Minibinder design against a hemerythrin-like protein from Gordonia humi

The binder covered a mostly helical surface of the hemerythrin-like domain-containing protein from Gordonia humi, where two tryptophans and several aliphatic side chains lay beside a band of charged residues. The structures were computer models, and every effect on binding was predicted from them rather than measured.

Target sequence: MLRLLDGLDGPLPSGASAVEERRTRAVALLVAESRHQSVEEDAFWPIVRTALDCGGRLADRALADHVENRRLMRAVEDSEAGSAEFEEALCALSTALREHLVFELQEVWPQLWTAAPSQPLRDLLEHLER

Starting binder, 88 residues: MKKERKKVLLYMMALFLKRLSEKDKEDAAESFVYMLDDGSMGEPLEELFPELYDELYDIAIEPDPEDSPKEIFDKVEKAFKEFRKENS

Here is the predicted structure of the unmutated complex.
């Protein structure tokens, strides 16, 4: 994810070859984000809901971010590479994805670091360690 | 505090792999790739356990070309279990 985002930070493209390369990078980003959201919704956020007293609130915020990010992804898909609309949509998406990552690293993981997991999940982990 | 964060991360990894193991193995292997190559789980893992991260990256993201998805996920589970034994 971050490597794809970093690849989009350069100056605006000039010329058909640079526009095509940027379109390819944008498509790769959309595929990666779509699959990342699916995995998180299926596996990561359910664990967070169980592991933290505030887990429901954090997971609900994350799922709302996923919905908004999918809206921005559609804006990129619906625009023409090389247009101002495409660049605006891609910039908005890139900003939202970086902010969502910051939310996970600065608000979700610190809660996980300081909270005890629920007893049923701790018992499962201890069983796996045998 | 870093030692405590390592314990929590190993708990989260074990739980995450357990949920993935309940999926079809092709789906589980693919899901693990996207979580490892991302910021939510992959970044804490790379920060706290860089050697494990590198091993899992080689298994899952740069797999042997002959490995099936089932073989990839089985190798991930084995590598994680062995790492926990050595670091418990």
């Amino acid at each position: 994810m971050l490597r794809l985002l970093d690849g989009l930070d350069g100056p605006l493209p000039s010329g058909a070859s640079a526009v095509e390369e940027r379109r390819t990078r944008a498509v790769a980003l959309l595929v990666a984000e779509s699959r990342h959201q699916s995995v998180e919704e299926d596996a990561f956020w359910p664990i967070v809901r169980t592991a933290l007293d505030c887990g429901g609130r954090l997971a609900d915020r994350a799922l709302a971010d996923h919905v908004e990010n999918r809206r921005l992804m559609r804006a990129v898909e619906d625009s023409e590479a090389g247009s101002a609309e495409f660049e605006e949509a891609l910039c908005a998406l890139s900003t939202a994805l970086r902010e969502h990552l910051v939310f996970e690293l600065q608000e979700v993981w610190p809660q996980l670091w300081t909270a005890a997991p629920s007893q049923p999940l701790r018992d499962l982990l201890e069983h796996l360690e045998r | 505090m870093k030692k405590e964060r390592k314990k929590v991360l190993l708990y989260m990894m074990a739980l995450f792999l357990k949920r993935l193991s309940e999926k079809d193995k092709e789906d589980a292997a693919e899901s693990f790739v996207y979580m490892l190559d991302d910021g939510s789980m992959g970044e804490p893992l790379e920060e706290l356990f860089p050697e494990l991260y590198d091993e899992l990256y080689d298994i899952a993201i740069e797999p042997d070309p002959e490995d099936s998805p089932k073989e990839i996920f089985d190798k991930v589970e084995k590598a994680f279990k062995e790492f926990r034994k050595e670091n418990s």

Each design was made from the current lead, the best design up to that point, and compared with it. The starting binder was the first lead.

Design 1. R5F and Y34E replaced a helix 1 arginine that lay against target W113 and a helix 2 tyrosine that rested on target A32 and R35. Following these edits, the complex was predicted to be much less stable, and both were dropped. No reliable binding arrangement emerged. Trading a broad ring for a short acid near an already acidic surface may have hurt, but the two edits were not separated.

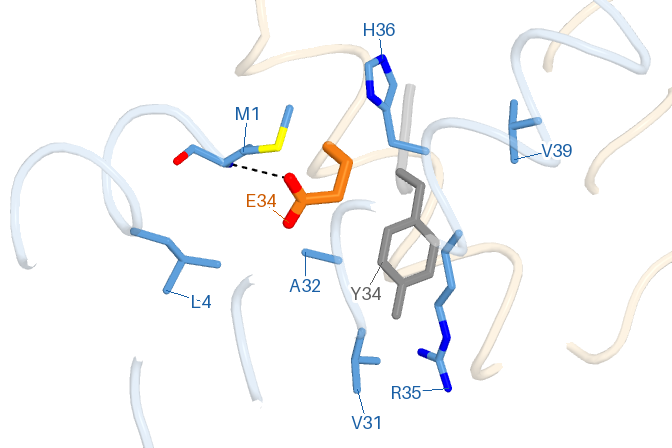
Y34E is shown near target A32, R35 and H36, with the old side chain in gray, the new one in orange and target residues in blue. Dashes in these pictures mark polar contacts in a single prediction; the discussion ignores those that don't recur across predictions.

Design 2. R5Y changed the same arginine beside target W113, and M35Y replaced a helix 2 methionine touching target V39, E40 and F44. The predicted outcome was a large loss of binding, so neither was kept. The model again could not place the binder with confidence. An aromatic residue at binder position 5 was common to both losses, although a rigid ring might also have crowded the space that flexible M35 filled.

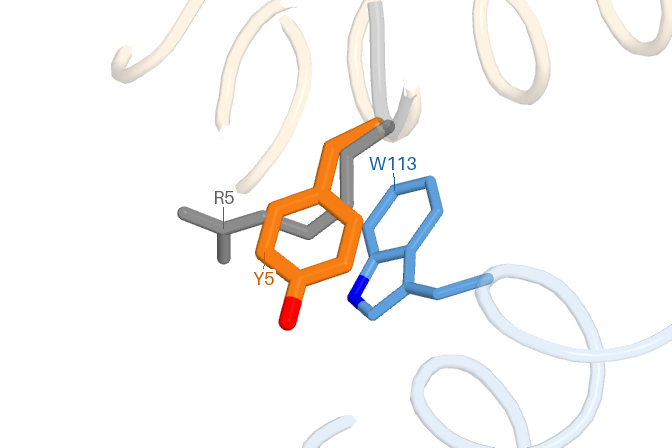
R5Y is shown beside target W113, with the variant laid onto the earlier design's pose.

Design 3. E30Q and Y34N, both in helix 2, replaced the glutamate paired with target R35 and the tyrosine on target A32 and R35. Relative to the current lead, this was a poorer predicted binder and was set aside. Binder Q30 only grazed target R35, while N34 touched target R35 and V39 but not A32. The lost charge pair, the smaller packing surface or both could have been responsible.

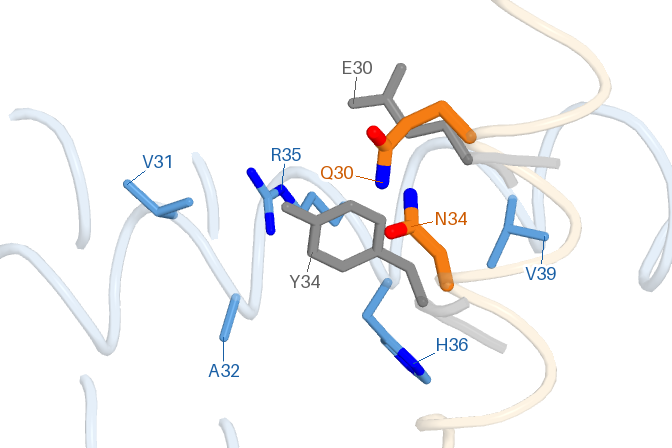
Y34N and E30Q are shown with target A32, R35 and V39.

Design 4. K23I replaced a helix 1 lysine that formed a salt bridge with target D42. With this edit included, the binder was expected to underperform the current lead, and the lysine stayed. The binder took up a different pose, with I23 against target L2. Isoleucine branches close to the backbone and may have suited this polar site less well than a long, flexible side chain.

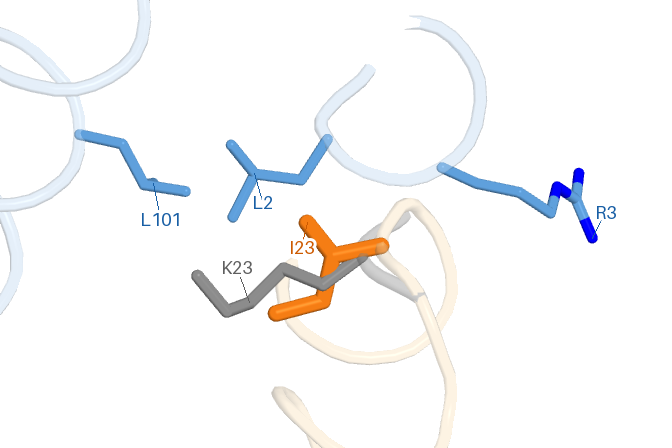
K23I is shown near target L2, R3 and L101, with the old binder laid onto the new pose.

Design 5. M41A and L48R altered two helix 3 residues, the methionine on target F44 and W109 and the leucine on target W113. Adding them was predicted to make binding far weaker, and they were discarded. No dependable pose was found. One edit shortened a nonpolar side chain and the other made one charged, so either could have undermined packing on the target's aromatic patch.

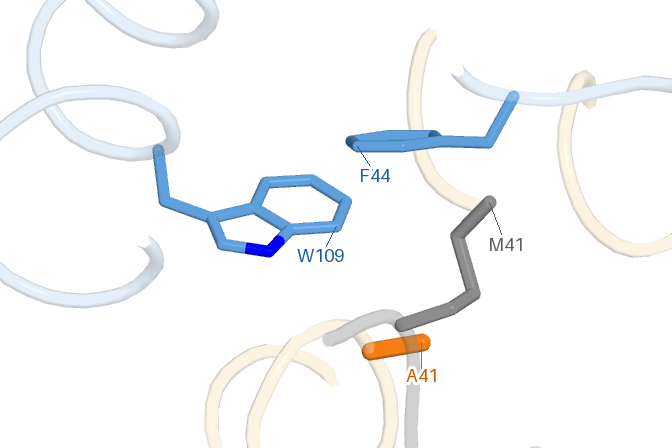
M41A is shown with target F44 and W109.

Design 6. D38F replaced a helix 2 aspartate that hydrogen-bonded to target H36 and sat close to target E40 and E104. In the model, this variant engaged the target more strongly than the current lead did, and it became the new lead. The ring nestled among target M1, L4, L29, A32, E33 and H36. This single edit probably helped both by removing repulsion between acids and by covering a largely nonpolar pocket.

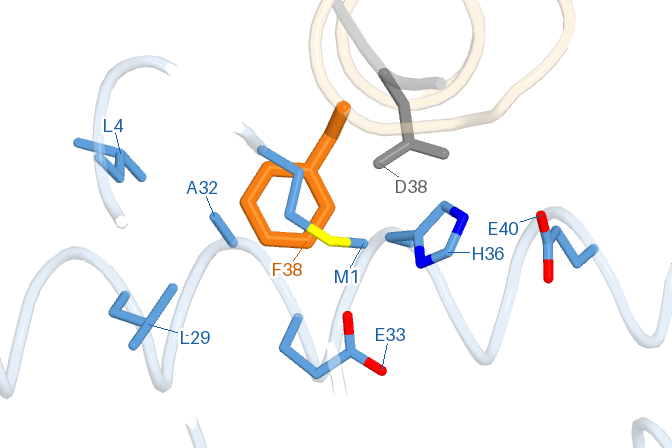
D38F is shown with target M1, L4, L29, A32, E33 and H36.

Design 7. F38Y added a hydroxyl to the ring in that pocket. Following the edit, the modelled complex was about equally stable, and phenylalanine was retained. Tyrosine kept the same neighbours and added hydrogen bonds to target E33 and, backbone to backbone, target M1. The ring seemed to supply the benefit, with the new bonds perhaps only replacing bonds to water.

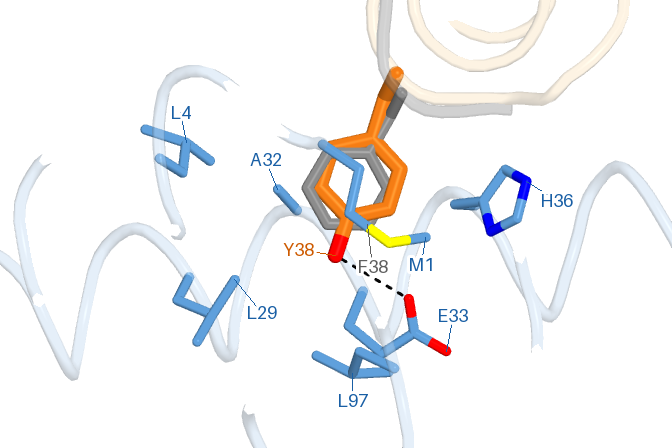
F38Y is shown with target M1, L4, E33 and H36.

Design 8. E22D shortened a helix 1 glutamate that had no persistent contact with the target. The outcome was no real change in predicted binding, and the edit was not adopted. Aspartate made no lasting contact either, as might be expected when the charge is conserved at a peripheral position.

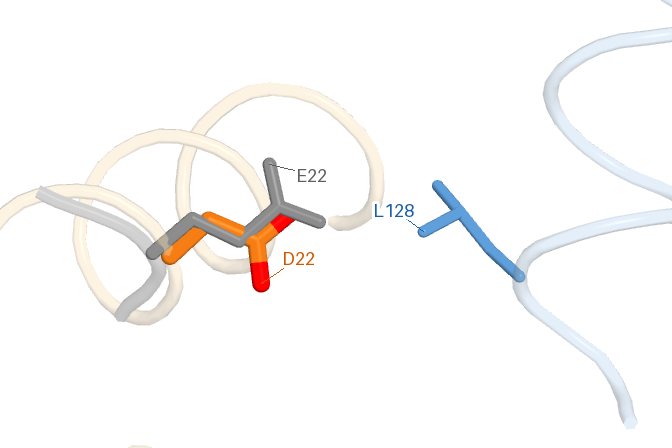
E22D is shown with target L128.

Design 9. P44L replaced a helix 3 proline on target W109 and W113, and I61M changed a helix 4 residue that lay off the interface. Relative to the current lead, the pair made a better predicted binder, and both were carried forward. Binder L44 touched both tryptophans and also reached target L105, while M61 stayed clear of the target. Fuller nonpolar packing by leucine was the likelier cause, though it was not tested alone. A salt bridge also appeared between binder D27 and target R35.

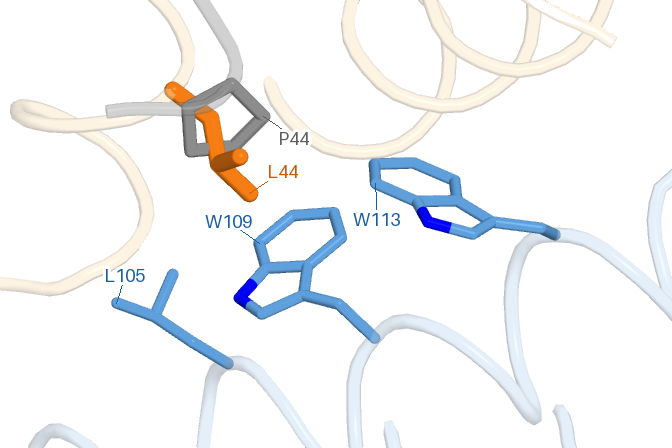
P44L is shown with target L105, W109 and W113.

Design 10. K18L replaced a helix 1 lysine on target L128, and G39Y replaced a loop glycine that only brushed target H36 and L101. With both included, the binder was expected to fall far behind the current lead, which was kept. The model settled on no credible complex. Glycine may have allowed a tight turn between helices 2 and 3 with no room for a ring, but K18L could also have contributed.

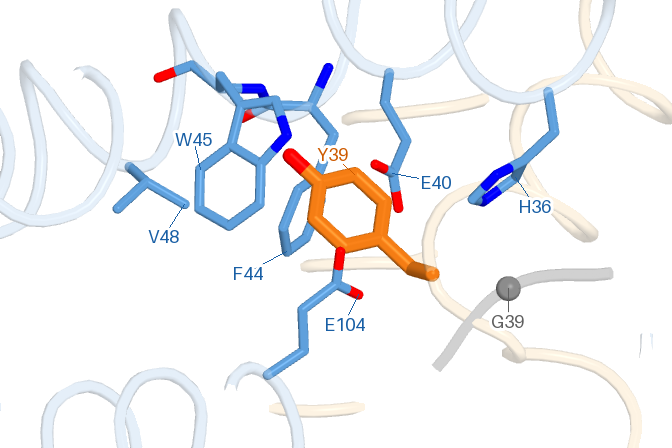
G39Y is shown near target H36, E40 and E104, with the variant laid onto the earlier design's pose.

Design 11. L15N and E22R changed two helix 1 residues, a leucine on target I47, L124 and L128 and a glutamate at the fringe of target L128. Adding them was predicted to leave binding about the same, and neither was kept. Binder N15 retained only target I47, and R22 had no stable partner. The contacts did not explain why losing this packing cost so little.

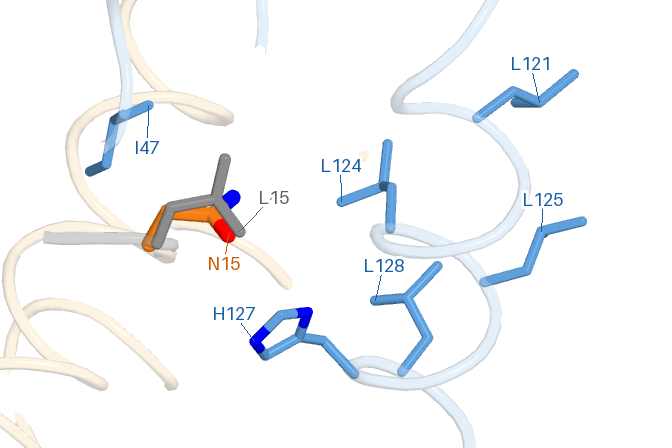
L15N is shown with target I47, L124 and L128.

Design 12. E4S and V8A trimmed the start of helix 1, where the glutamate touched target A116 and the valine touched target L112, W113 and A116. This variant engaged the modelled target about as strongly as the current lead did, and the lead stood. Binder S4 hydrogen-bonded to the backbone of target W113, and A8 kept only that tryptophan. The new bond may have offset the lost packing, or these contacts may have mattered little.

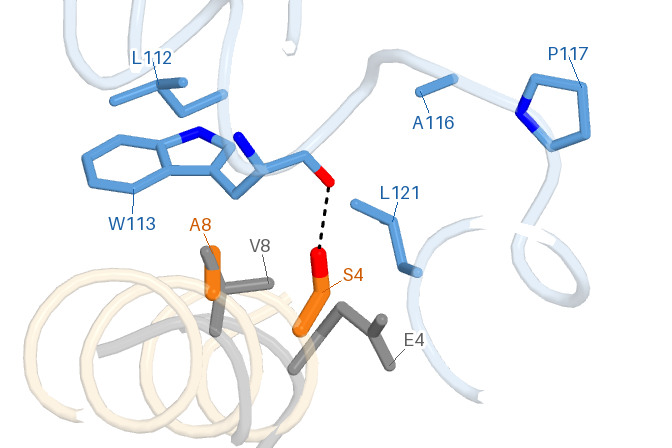
V8A and E4S are shown with target L112, W113 and A116.

Design 13. F16Y added a hydroxyl to a helix 1 ring on target V39 and A43, and E62N changed a loop residue with no regular target contact. Following these edits, the complex was predicted to be more stable, and this design took the lead. Binder Y16 lay against target V39 and H36 and hydrogen-bonded to the histidine, while N62 remained off the interface. The pose shifted, bringing binder E4 into a salt bridge with target R122 and binder Y11 onto target E126. The hydroxyl plausibly favored this arrangement, although its effect was not isolated from E62N.

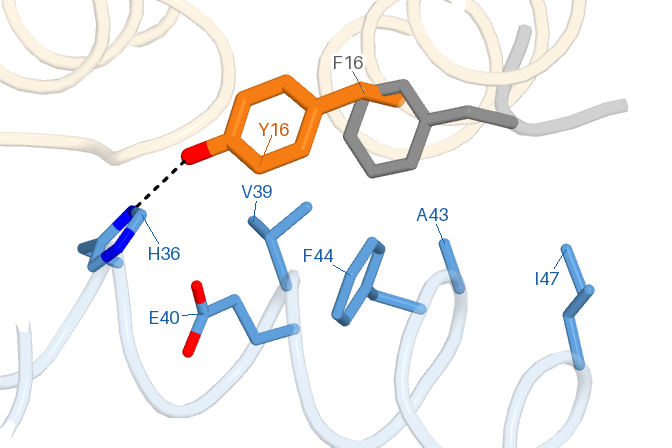
F16Y is shown with target H36, V39 and A43.

Design 14. Y11F altered a helix 1 tyrosine that touched target L125, E126 and E129 and hydrogen-bonded to E126, while E30R reversed the charge paired with target R35. The predicted outcome was a loss of binding, and both edits were rejected. Binder F11 touched only target L125 and L128, and R30 lost steady contact with the target. The missing hydrogen bond or an arginine facing another arginine could each have accounted for the loss.

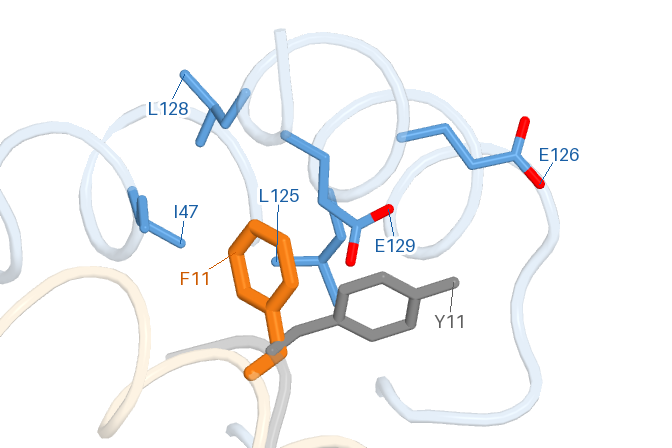
Y11F is shown with target L125, E126, L128 and E129.

Design 15. K23M replaced the helix 1 lysine, which by now touched target S38 and V39, hydrogen-bonded to S38 and paired with target D42. Relative to the current lead, this was an equivalent predicted binder, and lysine was retained. Methionine lay against target R35, and binder D37 gained a salt bridge with target R3. The charge at position 23 thus looked dispensable here. Unbranched methionine may have fitted better than isoleucine had, though the two were tried in different leads.

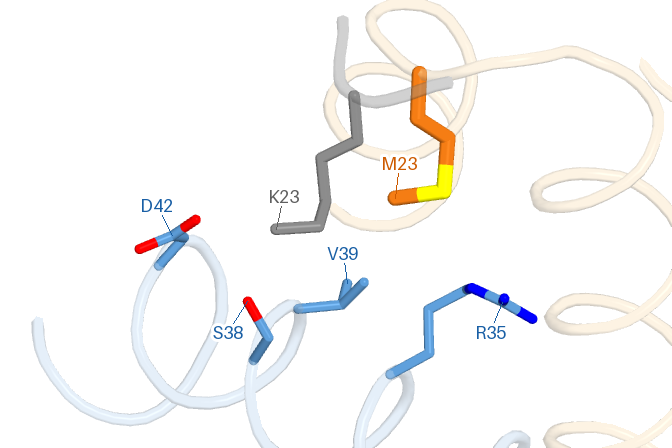
K23M is shown with target R35, S38, V39 and D42.

Design 16. S40N and L48Y changed two helix 3 residues, a serine hydrogen-bonded to target E104 and W109 and the leucine on target W113. With these included, the binder was expected to do far worse than the current lead, and they were dropped. Binder N40 kept both bonds and added one to target E40, but Y48 scarcely reached target W113. Binder Y16 also lost target H36. Poorer packing at position 48 was a plausible cause, though an effect of asparagine could not be excluded.

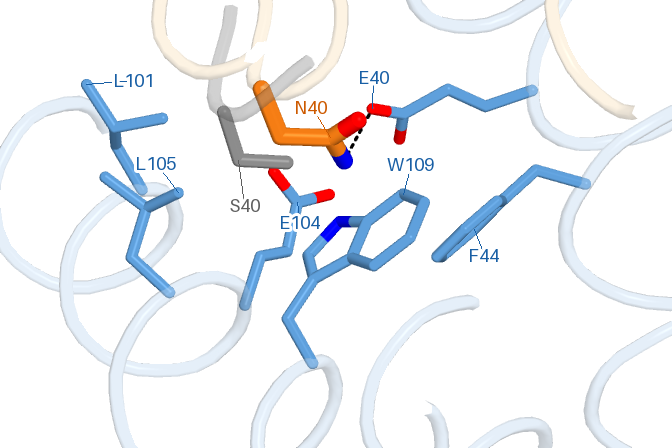
S40N is shown with target E40, E104 and W109.

Design 17. S40W changed only the serine, which touched target L105 as well as bonding to target E104 and W109. Adding it was predicted to make binding no different, so serine stayed. Tryptophan hydrogen-bonded to target E40 and rested on target F44 and W109, perhaps making up for the serine's lost bonds. The salt bridge from binder E30 to target R35 also disappeared without evident cost. This tolerance of bulk pointed further suspicion at L48Y in design 16.

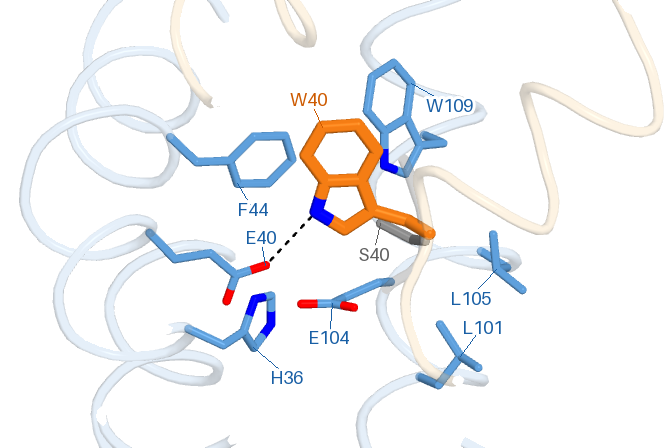
S40W is shown with target E40, F44 and W109.

The best design overall was design 13, carrying F16Y, D38F, P44L, I61M and E62N. It was predicted to bind far better than the starting binder, and its interface was modelled with confidence.

Final sequence: MKKERKKVLLYMMALYLKRLSEKDKEDAAESFVYMLDFGSMGELLEELFPELYDELYDIAMNPDPEDSPKEIFDKVEKAFKEFRKENS

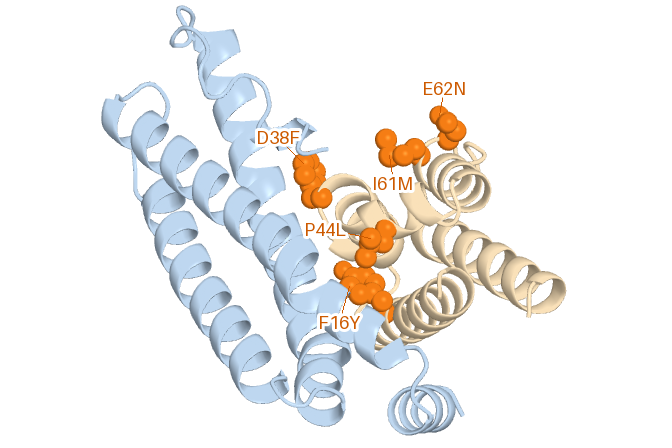
The final complex is shown with the target in pale blue, the binder in pale orange and the side chains that differ from the start as orange spheres.

The predictions favored nonpolar cover for the target's F44, L105, W109 and W113, supplied by binder M12, M41, L44 and L48. They also favored an aromatic ring over an acid at binder position 38, the clearest lesson from a single edit. In the final pose, that ring lay on target M1 through L4, while binder Y34 occupied the pocket at target L29, A32, E33 and H36. Tyrosines at binder positions 16 and 11, bonding to target H36 and E126, and an acid at 30 facing target R35 were favored on the weaker evidence of paired edits.

Binder positions 4, 8, 15, 22 and 40 tolerated the changes tried, and extra hydrogen bonds alone did not ensure a predicted gain. The models argued against isoleucine at binder position 23. Less certainly, since each came with a second edit, they argued against aromatics at 5, 35 and 39, small polar residues at 34, alanine at 41, and arginine or tyrosine in place of L48.